# Changing a nanobody against a Paenibacillus thioredoxin

The target, thioredoxin from Paenibacillus: MTGSRAGGQLEALEELKEAELLESDIPYIGRYRKQAVLFISELCGTCRVAEKMVQVAVASGLQLPVRKIGIAFAPVLRERWQIASVPCLVMLENSRPADRLYAMGSVDHIYMTLKRFEQEGS

The starting nanobody, numbered sequentially along its chain: QVQLQESGGGLVQAGGSLRLSCAASGNISSSNSSGWYRQAPGKEREFVAAIYILDYILYADSVKGRFTISRDNAKNTVYLQMNSLKPEDTAVYYCASGFSRYWGQGTQVTVSS

The two are predicted to dock like this:
Amino acid sequence: MTGSRAGGQLEALEELKEAELLESDIPYIGRYRKQAVLFISELCGTCRVAEKMVQVAVASGLQLPVRKIGIAFAPVLRERWQIASVPCLVMLENSRPADRLYAMGSVDHIYMTLKRFEQEGS
Amino acid sequence: QVQLQESGGGLVQAGGSLRLSCAASGNISSSNSSGWYRQAPGKEREFVAAIYILDYILYADSVKGRFTISRDNAKNTVYLQMNSLKPEDTAVYYCASGFSRYWGQGTQVTVSS
Repeated sequence: MTGSRAGGQLEALEELKEAELLESDIPYIGRYRKQAVLFISELCGTCRVAEKMVQVAVASGLQLPVRKIGIAFAPVLRERWQIASVPCLVMLENSRPADRLYAMGSVDHIYMTLKRFEQEGS
Repeated sequence: QVQLQESGGGLVQAGGSLRLSCAASGNISSSNSSGWYRQAPGKEREFVAAIYILDYILYADSVKGRFTISRDNAKNTVYLQMNSLKPEDTAVYYCASGFSRYWGQGTQVTVSS
């Protein structure tokens, strides 16, 4: 599956600094109660497509903040959360992993997964 | 909450063209996701094309260059223009919306050699 573009421009995902989540180990000290982080790598052939699909999903009306981080810049989180491969979308509640998605498949799957997470426990 | 009705299917000879339409009604708002899928007898349903926000469009490799998805927001209608049809395009074509939450009943496309 390959993407093409016609129309406006998708906003890039904000980059996460690993330290932000290391310093927020205390509940609710983090910037957001619920958020998601896309782990990627420059060496990952599928990561560009995954990032684009996440951008489309977010632009489609998700309120949930979704940010990205290169796995090489997240050695502590990679080990702590045992990130097995990239791309990996990690859903966080109170700055702790609540769920994760490795097989992203499609924009529809990403959107519905994040939307359900956004709506649960609200 | 959303009803989808496909139309435009039929019998066509190889090399021909058809235009499918998917009209949406019910509790509609601006759709951020509309797509087409197809299912041939004895096979699993497969993705054909989808259109998302900002007119971001995806095609299955098997139809790229031959099929074109488009929409008319004023009519709440999504189209699939199918050109250079082949016998392997024979299937029931389904319209989907709301990130695959809503589905039509399907329309038959038969391409004869």

All structures and binding effects described here were predicted by computation, and none was measured.

## Step 1: Y52→D, L54→Q, F99→P

In the binder's CDR2, Y52 lay against target V56 and V107 and hydrogen-bonded to D108, while L54 touched target G8. In CDR3, F99 nestled among target S60, V107, D108, Y111 and M112.

With these changes, binding was predicted to weaken greatly, so the starting design remained the parent. No reliable pose emerged, plausibly because two aromatic rings had been withdrawn from a largely nonpolar surface.

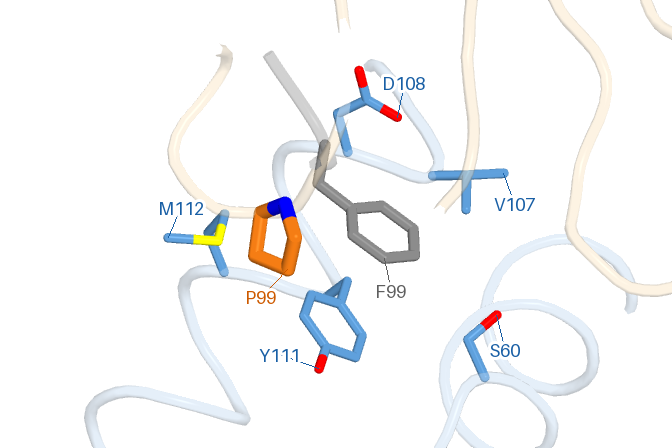
F99→P overlaid on the parent's pose, with the old side chain gray, the new one orange, and target S60, V107, D108, Y111 and M112 blue. These views use one predicted model apiece and draw its polar contacts as dashes; some don't hold up in repeat predictions, and the text doesn't count them.

## Step 2: Y56→I, F99→Q, S100→G

Binder Y56, in CDR2, rested on target S4, K52 and V56. Next to the F99 ring, binder S100 hydrogen-bonded to target D108.

The modelled effect was strongly unfavorable, and the parent stayed. The variant could not be placed with confidence. Polar glutamine may have replaced phenylalanine poorly, though its effect was not isolated.

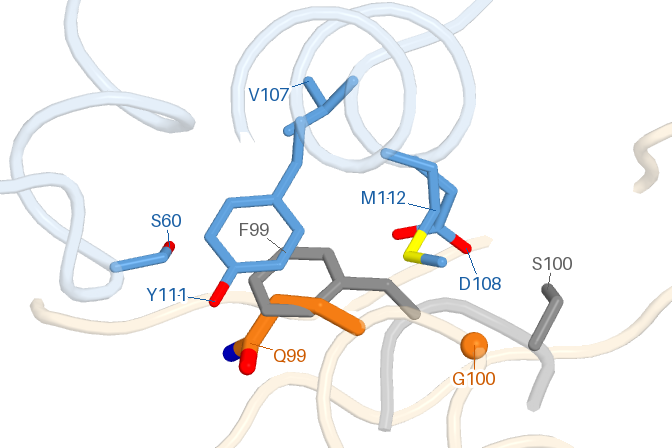
F99→Q and S100→G beside target S60, D108 and Y111.

## Step 3: D55→M, L58→R, F99→S

In CDR2, D55 paired its backbone with that of target A6, and L58 touched target M1 and G3. Serine replaced the ring that met target Y111.

The predicted consequence for complex formation was a large loss. No dependable pose remained, perhaps because serine was too small to cover the same patch.

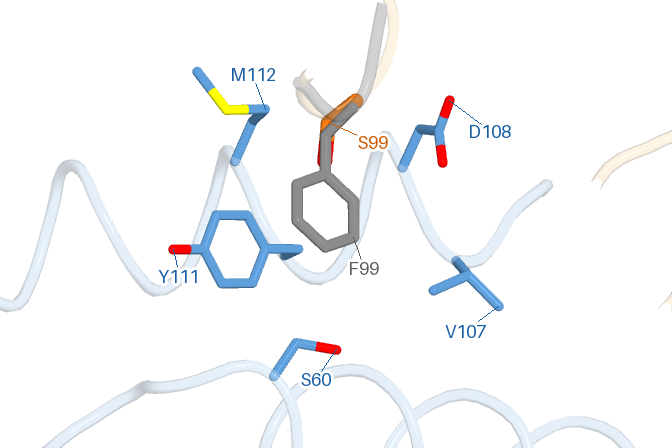
F99→S overlaid on the parent's pose near target V107, Y111 and M112.

## Step 4: N32→L, L54→D, F99→H

N32, in CDR1, hydrogen-bonded to the backbone of target S60. Binder F99 also touched that serine, and binder L54 met target G8.

The variant underperformed the parent in the prediction and was dropped. It sat differently, with L32 along target P97 to R100, D54 in a salt bridge with target R96, and H99 hydrogen-bonded to target E93. These contacts apparently did not make up for the original ones.

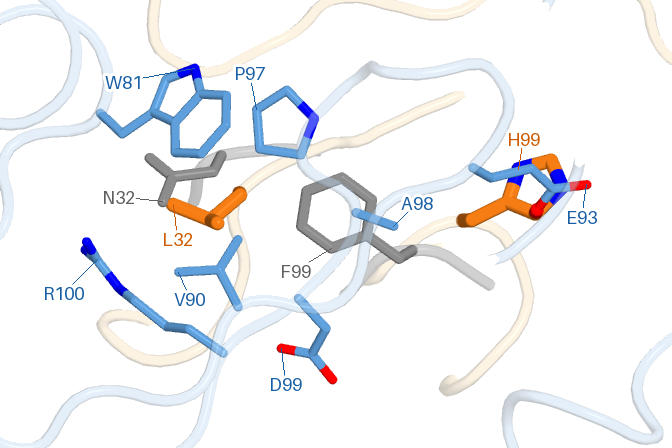
F99→H and N32→L near target E93, P97 and A98, with the old binder overlaid on the new pose.

## Step 5: S31→F, I53→V, L54→A

S31, in CDR1, had no lasting contact. In CDR2, I53 touched target A59 and L54 touched target G8.

With these changes, binding was expected to strengthen, and the variant became the parent. V53 reached target S60 as well as A59, and A54 met target L10 as well as G8, while F31 found no steady partner. Smaller nonpolar side chains may have let CDR2 settle closer.

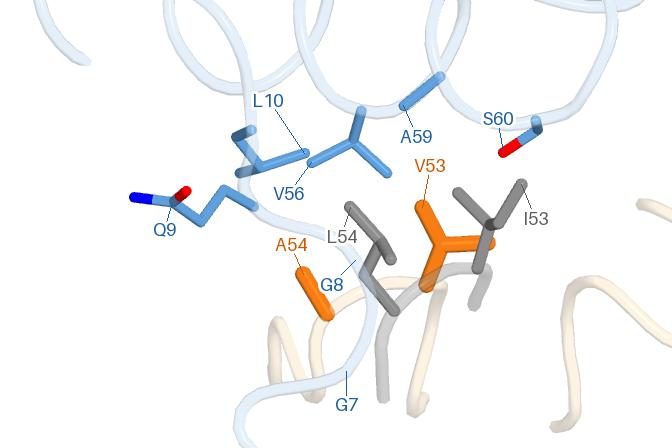
L54→A and I53→V beside target G8, L10, A59 and S60.

## Step 6: N32→P, S34→I, L58→Q

In CDR1, N32 still bonded to the backbone of target S60, and S34 had no steady partner. Binder L58 now only grazed target V107.

The computed effect was favorable, and all three changes were carried forward. Q58 hydrogen-bonded to the backbone of target G105 and V107 and lay against S106, while binder Y56 gained target M53 and V107. P32 only brushed target S60, I34 made no stable contact, and binder R101 lost target M112. An amide suits exposed backbone, making Q58 a plausible but unproven contributor.

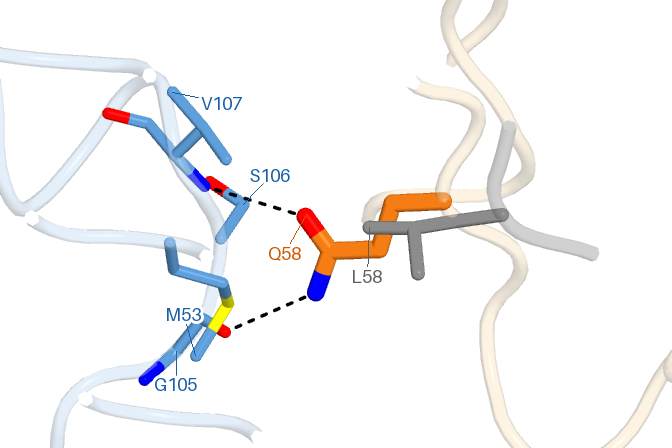
L58→Q beside target M53, G105, S106 and V107.

## Step 7: Y52→V, Y56→H, S100→P

Binder Y52 contacted target V56, V107 and D108, and binder Y56 spanned target R5, K52, M53, V56 and V107. S100 skimmed target D108.

Complex formation suffered a large predicted loss, with no convincing pose. The smaller side chains probably covered less nonpolar surface, and proline may have strained CDR3.

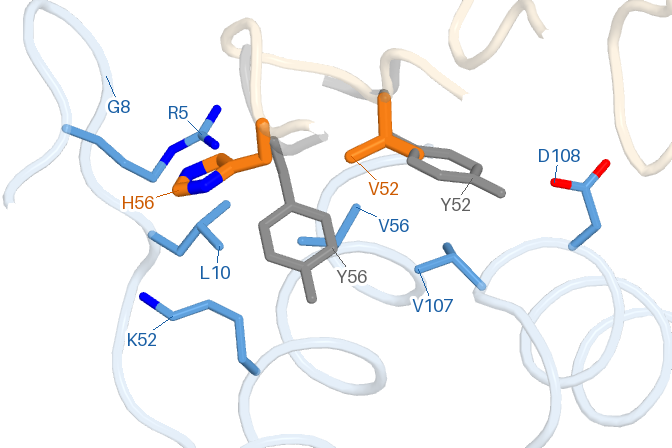
Y56→H and Y52→V overlaid on the parent's pose near target K52, V56, V107 and D108.

## Step 8: P32→G, S33→A, F99→E

In CDR1, P32 brushed target S60 and S33 had no regular partner. Binder F99 lay against target S60, D108 and Y111.

This binder was predicted to fall far short of the parent and could not be reliably positioned. Glutamate may have been repelled by target D108, besides giving up the ring's packing.

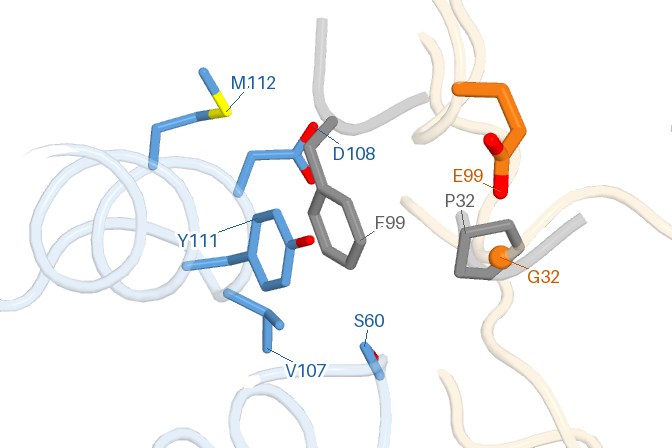
F99→E and P32→G overlaid on the parent's pose near target S60, D108 and Y111.

## Step 9: Q58→N, S100→K

Binder Q58 bridged the backbone of target G105 and V107, whereas S100 scarcely reached target D108.

After these changes, binding was predicted to weaken, and the parent was retained. N58 kept the bond to target V107 but lost G105 and S106, suggesting that the shorter amide lacked reach. K100 only grazed target D108, despite their opposite charges.

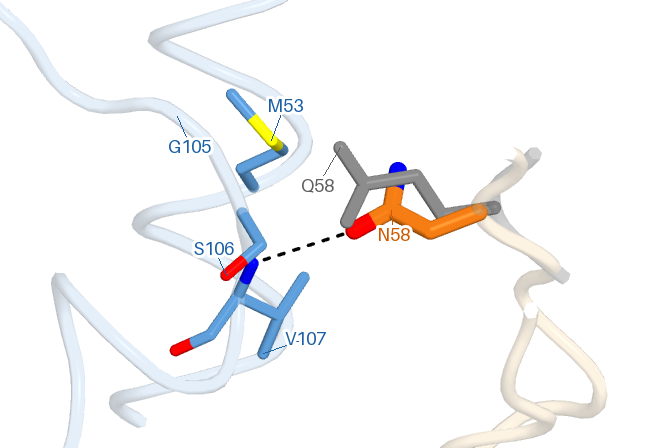
Q58→N beside target G105, S106 and V107.

## Step 10: Y52→R, Q58→F, F99→K

Binder Y52 and F99 both contacted target D108 and its helix, while Q58 held the target's backbone at G105 and V107.

The modelled effect was very unfavorable, leaving no trustworthy pose. Positive charges near the target's aspartate seemingly could not replace aromatic packing, and phenylalanine lacked glutamine's hydrogen-bonding groups.

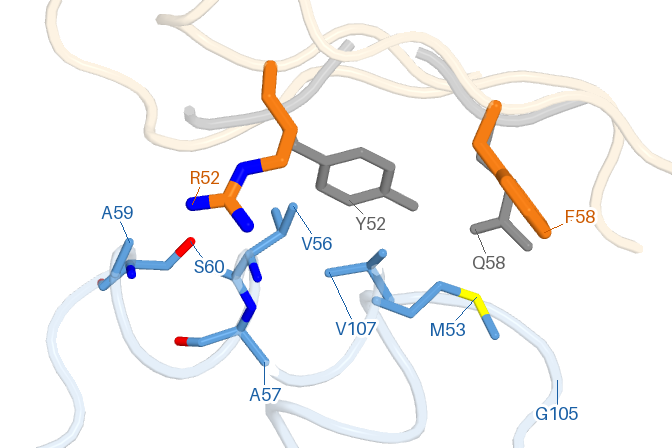
Y52→R and Q58→F overlaid on the parent's pose near target V56, G105 and V107.

## Step 11: S33→G, Y52→I, D55→G

Binder S33 had no steady contact, Y52 hydrogen-bonded to target D108, and the backbone of D55 bonded to target R5.

The computed consequence was a large loss of binding, with no settled pose. Isoleucine offered neither ring nor hydroxyl, and the glycines may have loosened the loops.

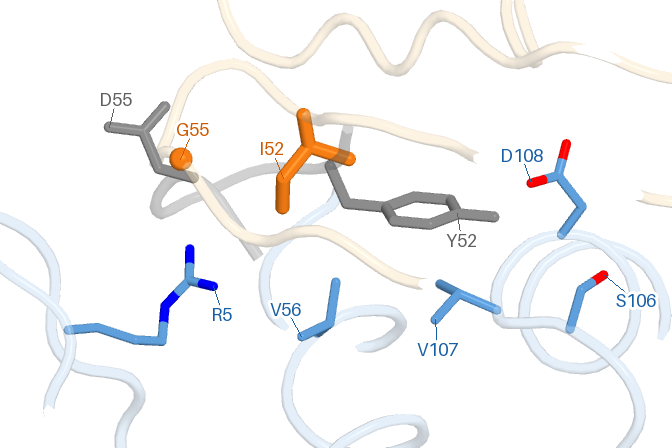
Y52→I and D55→G overlaid on the parent's pose near target R5, V56 and D108.

## Step 12: S33→N, Y52→H, F99→N

Binder Y52 covered target V56 and V107, F99 met target S60 and Y111, and both touched D108. Binder S33 lacked a stable partner.

The variant greatly underperformed the parent in the prediction. Its placement was uncertain, but smaller, more polar side chains probably fitted these patches poorly.

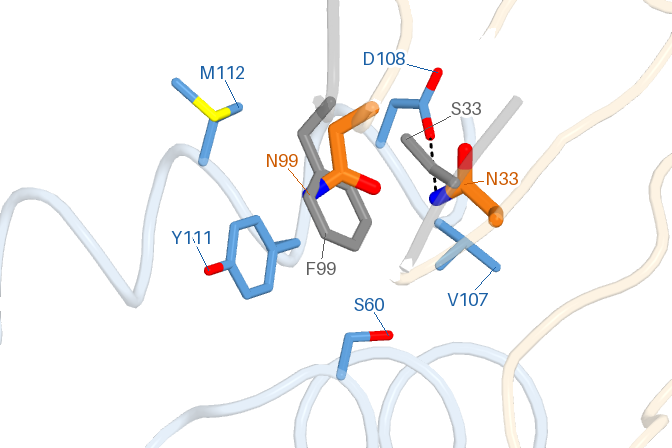
F99→N and S33→N with target S60, D108 and Y111.

## Step 13: V53→H, A54→R, F99→L

Binder V53 touched target V56, A59 and S60. A54 met target G8 and L10 and bonded through its backbone to R5, while F99 remained against target Y111.

With these changes, binding was expected to weaken sharply, and no credible pose appeared. Bulky residues may have crowded CDR2, so leucine at position 99 could not be judged separately.

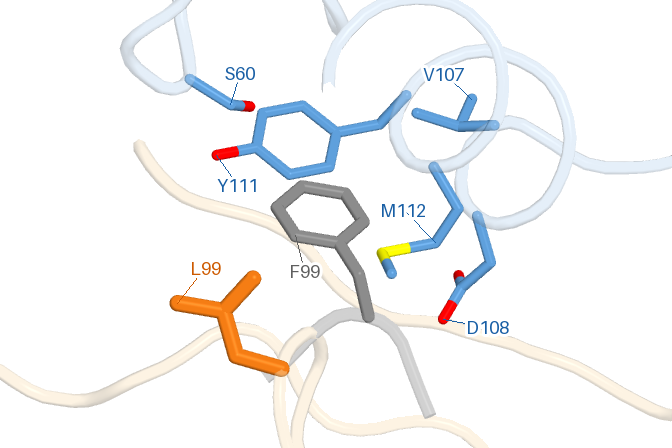
F99→L overlaid on the parent's pose near target S60, Y111 and M112.

## Step 14: G98→N, S100→G

In CDR3, G98 had no persistent contact, and S100 only skimmed target D108.

The predicted effect was favorable, and this variant became the parent. Neither new residue held a steady contact, and binder V53 lost target S60, so the contacts did not explain the gain. An altered loop shape was one possibility.

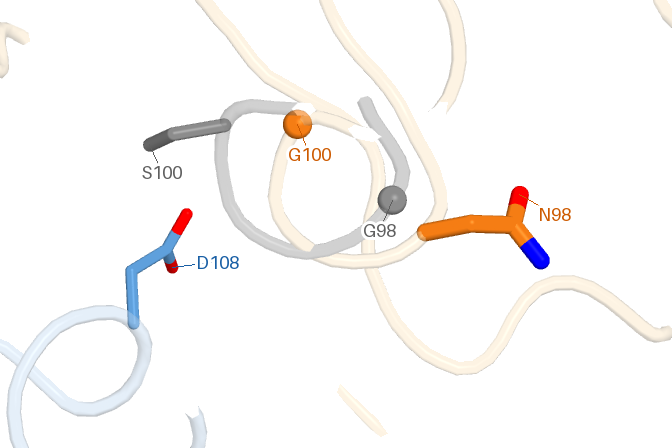
S100→G and G98→N with target D108.

## Step 15: V53→G, A54→V, F99→H

Binder V53 rested on target V56 and A59, A54 on target G8 and L10, and F99 on target S60, D108, Y111 and M112.

The modelled consequence for complex formation was a loss, and the parent stayed. G53 and V54 held no steady contacts. H99 hydrogen-bonded to target S60 and D108 and kept Y111, but lost M112. The added polar bonds apparently did not offset the lost packing.

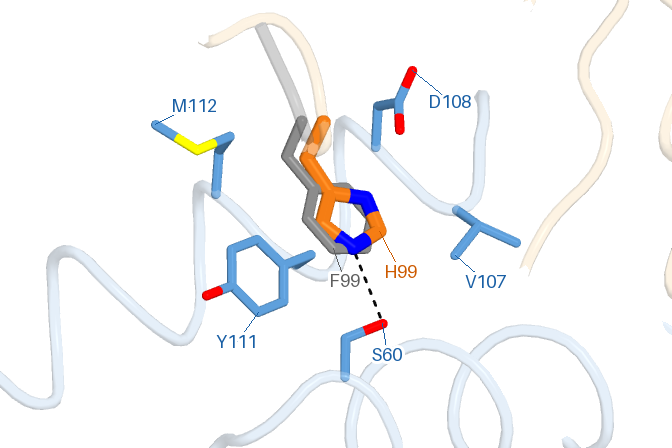
F99→H beside target S60, D108, Y111 and M112.

## Step 16: Y52→F, A54→S, Y56→W

Binder Y52 hydrogen-bonded to target D108, A54 touched target G8 and L10, and Y56 lay across target K52, M53, V56 and V107.

This binder was predicted to perform far below the parent. F52 kept its packing but lost the hydrogen bond, and W56 lost target M53 and V107. S54 added a bond to the backbone of target G8, and V53 regained target S60. The missing hydroxyl, an ill-fitting larger ring, or both may have outweighed those additions.

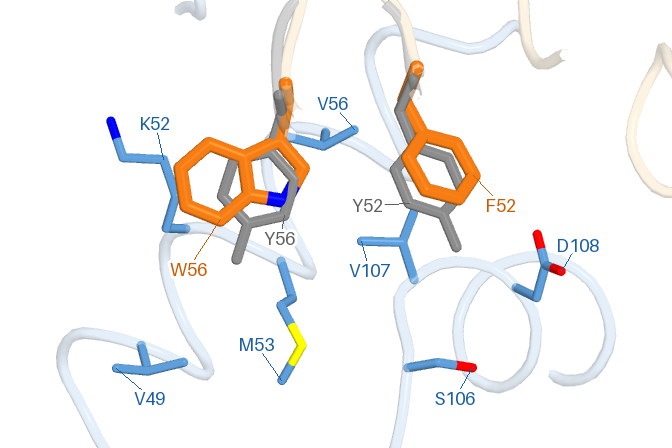
Y56→W and Y52→F beside target K52, M53, V56, V107 and D108.

## Step 17: P32→H, Y52→A

Binder P32 rested on target S60, while Y52 met target V56, V107 and D108.

With both changes, binding was predicted to weaken greatly, and no reliable pose remained. Losing tyrosine's ring and hydroxyl was a likely cause, although histidine may have contributed.

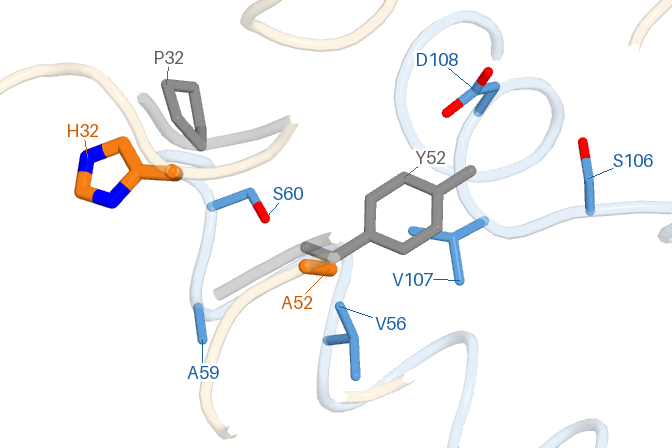
Y52→A and P32→H with target V56, S60, V107 and D108.

## The final design and what the target favored

The best design came from step 14: QVQLQESGGGLVQAGGSLRLSCAASGNISSFPSIGWYRQAPGKEREFVAAIYVADYIQYADSVKGRFTISRDNAKNTVYLQMNSLKPEDTAVYYCASNFGRYWGQGTQVTVSS

It carried S31→F, N32→P, S34→I, I53→V, L54→A, L58→Q, G98→N and S100→G. Its predicted binding was far better than that of the starting design, and its interface was modelled with confidence.

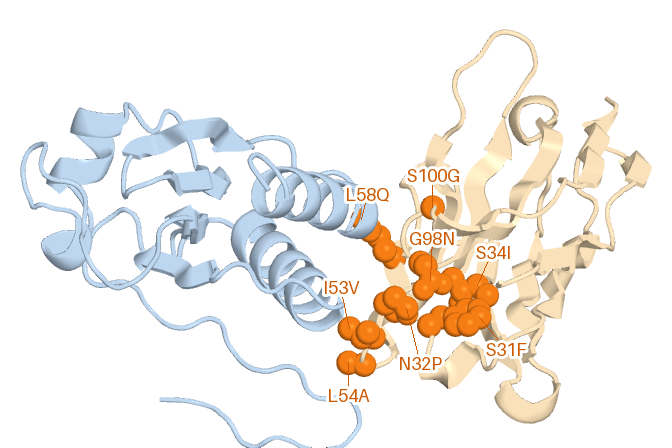
The final complex, with the target pale blue, the binder pale orange and the changed side chains as orange spheres.

The predictions favored an aromatic core on the target's helices. Binder Y52 combined packing against target V56 and V107 with a hydrogen bond to D108. Y56 covered target K52, M53, V56 and V107, and F99 met target S60, D108, Y111 and M112.

Around that core, they favored small nonpolar residues at binder positions 53 and 54, and a glutamine at 58 long enough to reach the backbone of target G105 and V107. Binder P32 rested on target S60, framework Y37 hydrogen-bonded to target D108, and framework F47 touched target S106.

The predictions argued against bulk at 53 and 54, shortening Q58, and replacing Y52, Y56 or F99, even with other rings. Because every step combined changes, each of these preferences remained an inference.